# Designing a minibinder for a DUF4351 domain-containing protein

The target is a DUF4351 domain-containing protein from Alphaproteobacteria.

Target sequence: MDQLSDLKRSDNPFAIITLVHLTAKRTKNHPDERFQEKKNITRSLYKQGLSRQKIIDLYRFIDGILSLPEKLDALFWEDLSRFEESQKMPYVTSVERIGIRKGEQIGEAKILTRLLQRRFGIVPEWASEKIAKAEPSSLEEWADRVLDTPTLDEIFADKL

Starting binder: SMKEKYEYYQKFIENGGEISDELLDELLEKYTPSEIIRIVRVFYQFPLLERVFGGKYDEEDLFFQYLAHVFPDEYKEEYEEYKKNR

The predicted pose of the binder on its target:
């Protein structure tokens, strides 16, 4: 039994929050494992007696933190659709996918872009594309460099 | 402090859920860019949590608890002291 399994069974609101953040950290660069954990966490929401709107809101929270590569994300959506159909609870899959994903990544990405524009004037397309696809931890790492690192290339360089 | 970040959160909400240029300037005076990214993450995430759990918890208390959760090294002790005094 790991600590994550204990958190999944708690009715404490911060158990879910802790579980999601620990999972994101643990599964960085391990997208197949992240896919499976995201599935387990998301499905657990339907077992807790939560209203439709609360499941939607928690899913948006989970989805904003546990990002998946495009191919796995499409497979995850298909799997979630089948699960909701099997449970007769089409809560999340009945809303538009774009509306669910917009908030968190746009906000953080927007701030990093604004900071780069303040320092470098122009943010080239390749940098904008990196920012748009980035995990939250990458945005933080790049932000650490924005004030002191000489060039955009160095700001976005991989650690190690 | 947690109260200071809650005041910034309230400005964020008053601005329609956006970081104004004035608020970004204020944040840059006190925090590093990476700290600001983490703070902004809290601001965008917390309304979702407040909708789910707000009926059971006071908004300010839930916000402080979330800050202590996301930034335990910085706020865990401050949050524990807050709990004793509320």

Every structure and binding outcome here comes from computation, not experiment.

## Binder helix 2 and the target around L115

What happens with L24F, F53Y and H69F? In the binder, L24 rests against target L115 and R118, and F53 against target P13. H69 touches target F14, I17 and T18, hydrogen bonding to T18.

Prediction: Binding is weaker, so the starting design remains the current lead. F24 adds target I111 and R114, but binder L28 loses target L115, perhaps displaced by the ring. Y53 keeps P13, while F69 gains H21 but gives up F14 and the hydrogen bonds.

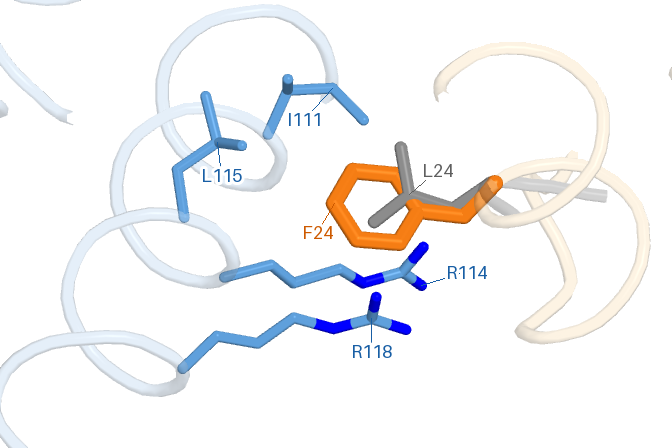
L24F near target I111, R114, L115 and R118, with the old side chain gray, the new one orange and target residues blue. These views use one predicted model apiece and draw its polar contacts as dashes; the text counts only contacts that most of the models share.

What about L24F and H69F alone, replacing the same contacts around target L115 and T18 while leaving binder F53 in place?

Prediction: This variant also scores below the current lead. Both phenylalanines make the same contacts as before, and binder L28 again loses target L115. The drop therefore does not require F53Y, although the other two substitutions remain unseparated.

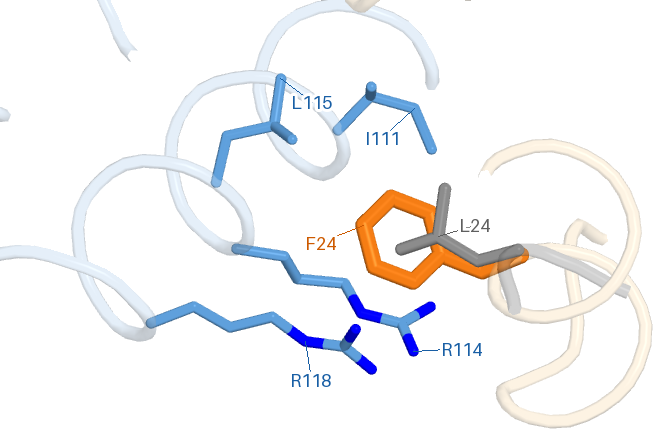
L24F beside target I111, R114, L115 and R118.

How do L24K and L48N fare? Binder L24 lies on target L115 and R118, and binder L48 on target R60 and F61.

Prediction: The effect is negative. K24 touches target I111 but brings a positive charge near R114, and N48 keeps only R60. Binder E18 and I19 also lose their contacts. Charge repulsion and reduced hydrophobic packing are plausible causes.

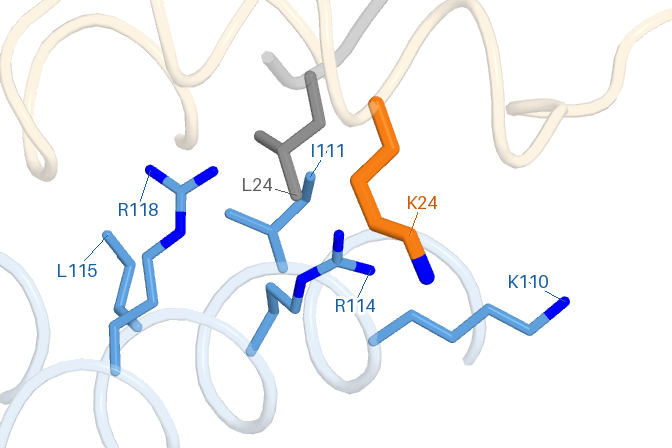
L24K with target K110, I111, R114, L115 and R118.

What does pairing L24F with Y44Q do? Binder L24 meets target L115 and R118, while Y44, in helix 3, lies over target G107.

Prediction: Binding is weaker. F24 again broadens its contacts, and Q44 leaves G107 to hydrogen bond with the backbone of target E104. Binder I37 loses target L112. A glycine leaves a flat patch on a helix, which a ring may cover better than glutamine.

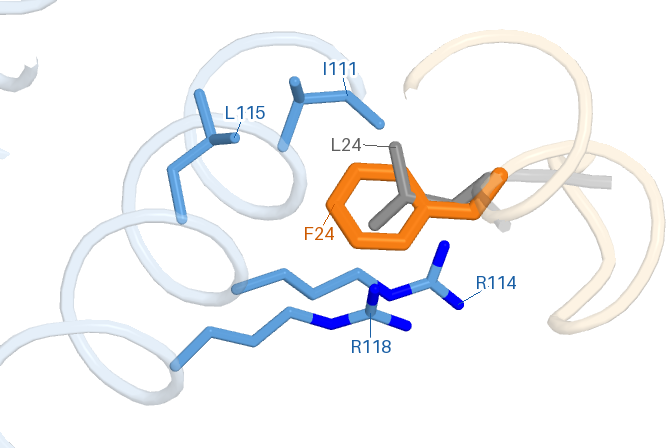
L24F against target I111, R114, L115 and R118.

What follows from L24T with L62R? These binder leucines touch separate target patches, L24 at L115 and R118, and L62 at F14.

Prediction: The variant scores far below the current lead, and the model finds no reliable placement for it. Shortening one leucine and charging the other may weaken both hydrophobic patches at once.

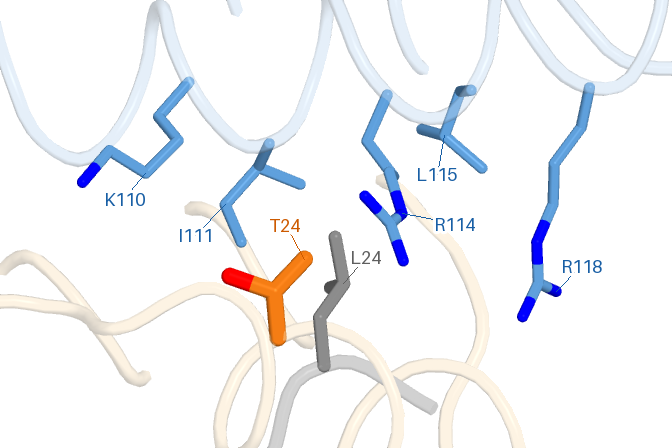
L24T near target K110, I111, R114, L115 and R118.

And L24Q with L48Q, where the binder's leucines contact target L115 and R118, and R60 and F61, respectively?

Prediction: Binding is much weaker, with no trustworthy complex to inspect. Glutamine is near leucine in size, so its polar amide is the likely problem, though either position could be responsible.

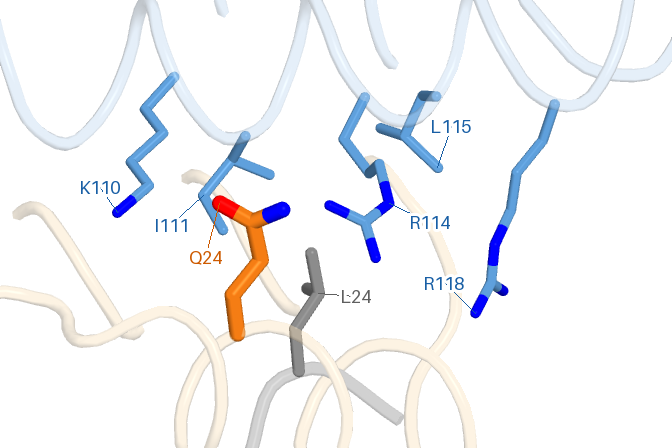
L24Q alongside target K110, I111, R114, L115 and R118.

## Binder helix 3 and its surroundings

What is the effect of I37M and Q45G? Binder I37 nestles among target E108, I111, L112, L139 and E140, and Q45 leans on target F61 and I65.

Prediction: The effect is strongly negative, and the binder's position becomes uncertain. Methionine may fit the pocket less well than branched isoleucine, while glycine removes a side chain and tends to destabilize helices.

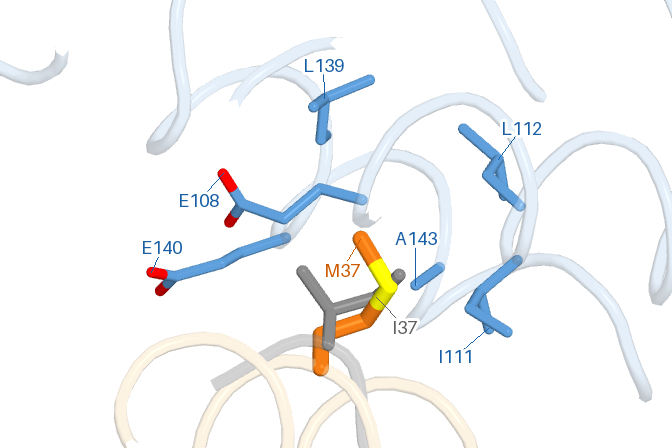
I37M, laid onto the earlier design's pose, among target E108, I111, L112, L139, E140 and A143.

How does the design respond to E18Q, D25E and Y44F? Binder E18 and D25 form salt bridges with target K110 and R118, respectively, and Y44 covers target G107.

Prediction: It scores below the current lead. E25 and F44 preserve the old contacts, but neutral Q18 has no lasting partner, and binder L24 slips off target L115 and R118. The lost bridge and packing may both contribute.

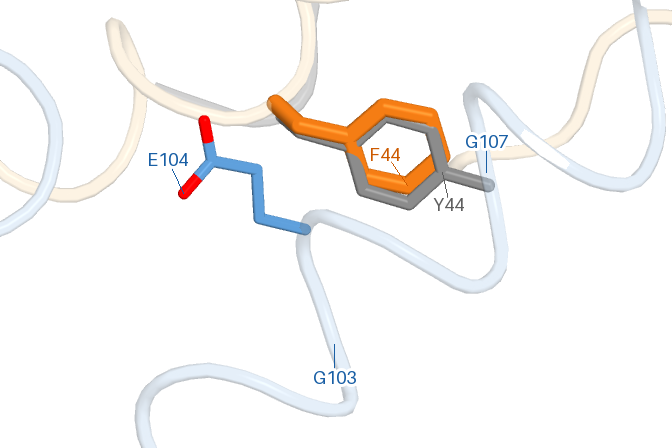
Y44F near target G103, E104 and G107.

What do P33A and F53V bring? Binder P33 sits against target A143, V146 and L147, and F53 against target P13.

Prediction: Binding is weaker. A33 no longer reaches V146, and V53 leaves the target altogether. Binder I37 and L49 also lose target E140 and F61, respectively. The smaller side chains probably leave hydrophobic surface uncovered.

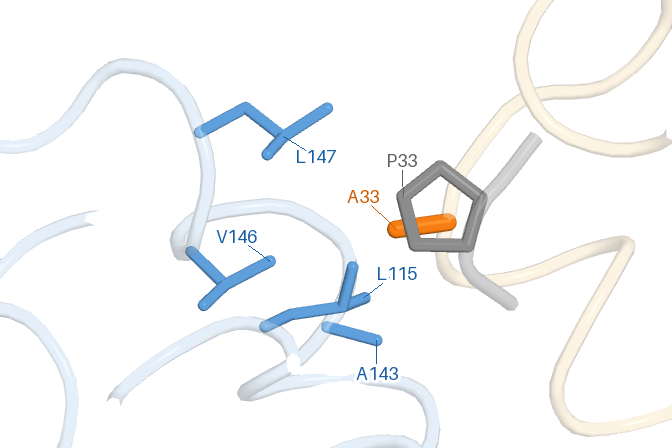
P33A beside target L115, A143, V146 and L147.

What comes of I36M, R38S and R41K? Binder I36 only grazes target I111, R38 rests on target E140, and R41 forms salt bridges with both E108 and E140.

Prediction: The effect is negative. M36 settles against I111, but S38 makes no regular contact, and K41, now touching target E104, bridges only to E140. Arginine's broad charged group may span the two glutamates better than lysine can. Contacts around binder E18 and I19 also rearrange.

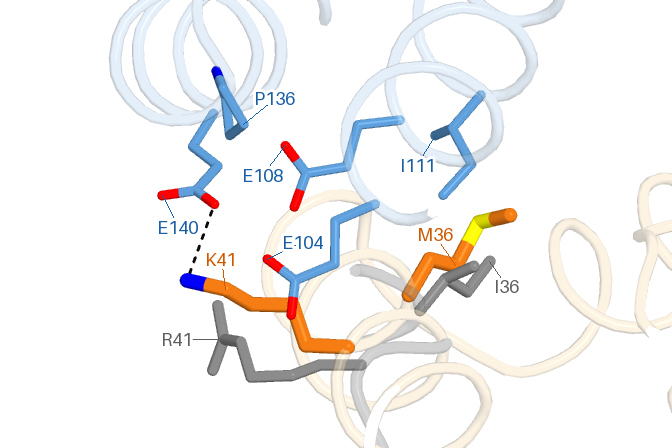
R41K and I36M with target E104, E108, I111, P136 and E140.

How do S20W, V40G and Y66L compare with the current lead? Binder S20 just brushes target R114, V40 contacts target G107 and I111, and Y66 contacts target I17.

Prediction: The variant scores below it. W20 gains nothing from its bulk, while G40 and L66 scarcely reach their former partners. Binder R41 also loses its bridge to target E140. Gaps left by the smaller residues are a likely cause.

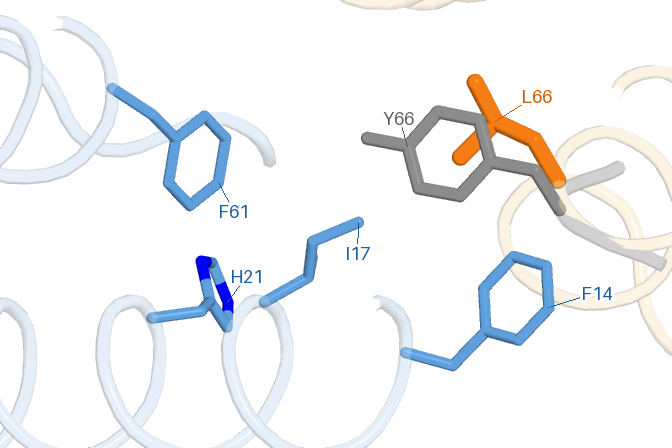
Y66L near target F14, I17, H21 and F61.

## Binder helix 4 and the target around F14

What happens when L62F accompanies H69F? Binder L62 touches only target F14, while H69 lies on F14, I17 and T18 and hydrogen bonds to T18.

Prediction: Binding is stronger, and this variant becomes the current lead, carrying both substitutions forward. F62 spans target P13, F14 and I17. F69 loses the hydrogen bonds but retains all three neighbors and adds H21. Binder F53, K56 and Y66 gain contacts with target I16, D11 and H21, respectively.

The two rings plausibly cover this hydrophobic patch more fully. H69F also appears in the weaker variants with L24F, so its value may depend on its company, and neither substitution earns sole credit.

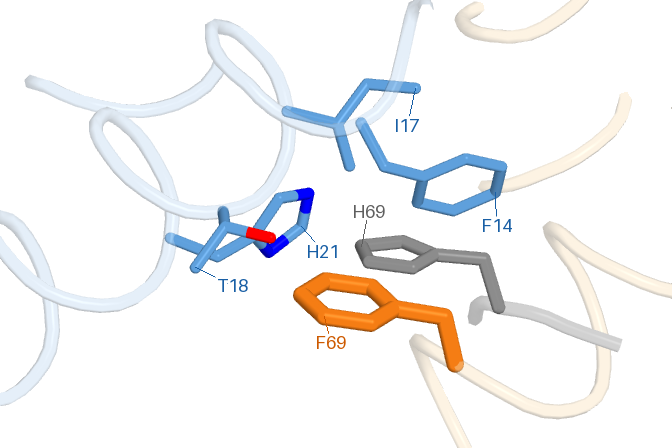
H69F against target F14, I17, T18 and H21.

What is the result of S34K with F62M? Binder S34 touches target E140 and hydrogen bonds to D144, while F62 covers target P13, F14 and I17.

Prediction: The effect is negative. K34 lies against both acidic residues without a salt bridge or the old hydrogen bond. M62 only skims F14, and binder F69 loses F14 too. This fits the idea that a ring at 62 supports the patch, though S34K may share the cost.

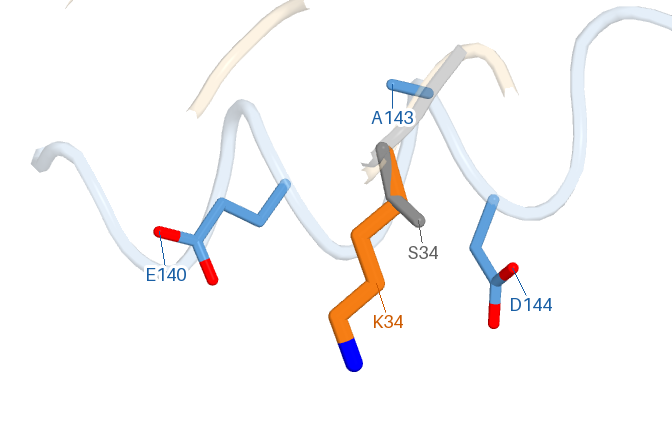
S34K near target E140, A143 and D144.

Where do D25Q, K56A and F69L leave the design? Binder D25 and K56 form salt bridges with target R118 and D11, respectively, and F69 touches target F14, I17, T18 and H21.

Prediction: It scores below the current lead. L69 keeps the same neighbors, but Q25 offers only a hydrogen bond and A56 loses D11. Binder D21 and L24 also let go of target R118, and L24 of L115. These losses may matter more than the missing ring.

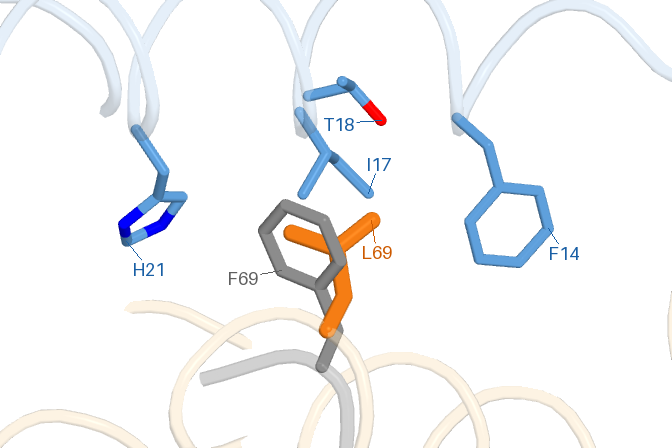
F69L beside target F14, I17, T18 and H21.

## The margins of the interface

What do F64L, F71I and K84A do? None of these binder residues, in helix 4, the following loop and helix 5, is in sustained contact with the target.

Prediction: Binding is stronger, and all three pass into the current lead. The new side chains also stay clear of the target. Binder S20 gains a backbone hydrogen bond to target R114, Y66 trades target F14 for F61, and K56 loses its bridge to target D11. These shifts do not clearly explain the gain, which might arise from the binder's own packing.

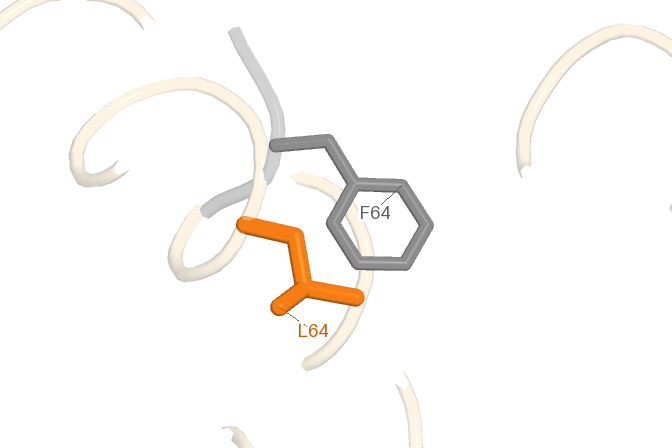
F64L, with no target residue close enough to be drawn.

How do E14A, L24F and Y44R perform? Binder E14, in helix 1, lies away from the target, L24 now touches target R114 and R118, and Y44 covers target G107.

Prediction: Binding is about the same, so the current lead stays. F24 adds target I111 and L115, R44 moves to target I106, and A14 makes no contact. Binder K56 regains its bridge while S20 loses its hydrogen bond. Gains and losses may cancel.

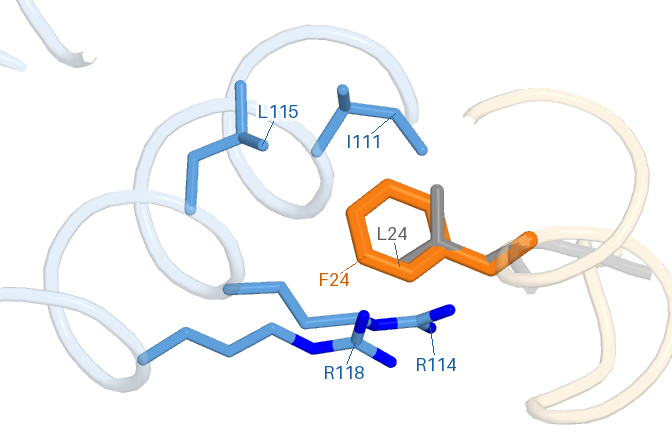
L24F with target I111, R114, L115 and R118.

## What this target wants from a binder

The best design carries L62F, F64L, H69F, F71I and K84A. Its predicted binding is much stronger than the starting design's, and its interface is modelled with confidence.

Final binder: SMKEKYEYYQKFIENGGEISDELLDELLEKYTPSEIIRIVRVFYQFPLLERVFGGKYDEEDFFLQYLAFVIPDEYKEEYEEYKANR

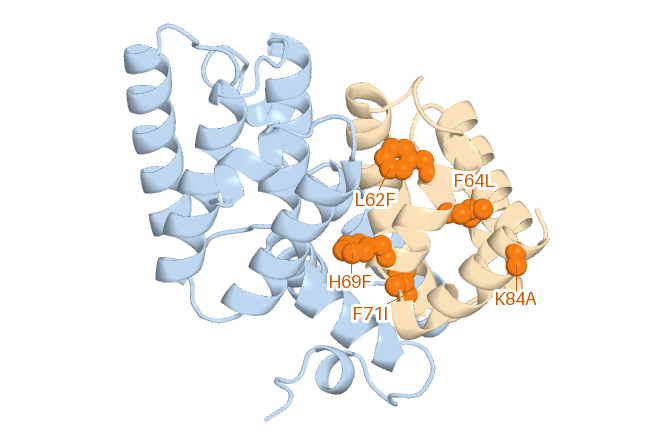
The whole final complex, with the target pale blue, the binder pale orange and side chains that differ from the start as orange spheres.

The predictions favor hydrophobic cover on two target regions, although substitutions always come in groups, so individual preferences are inferences. Around target P13, F14, I17 and H21, the favored binder has aromatic F53, F62, Y66 and F69, with leucines 48 and 49 on nearby target F61. Around target I111, L115 and V146, it keeps nonpolar I19, L24, L28, P33, I37 and V40.

The predictions also favor matched polar partners: acidic binder D21 and D25 for target R114 and R118, binder R41 for target E108 and E140, and a hydrogen bond from binder S34 to target D144.

They disfavor variants that put polar or charged residues at binder positions 24, 48 or 62, glycine at 40 or 45, or smaller side chains at 33, 53 or 66. Extra contacts alone are no guide, since no variant with L24F improves predicted binding, while a set of substitutions away from the target does.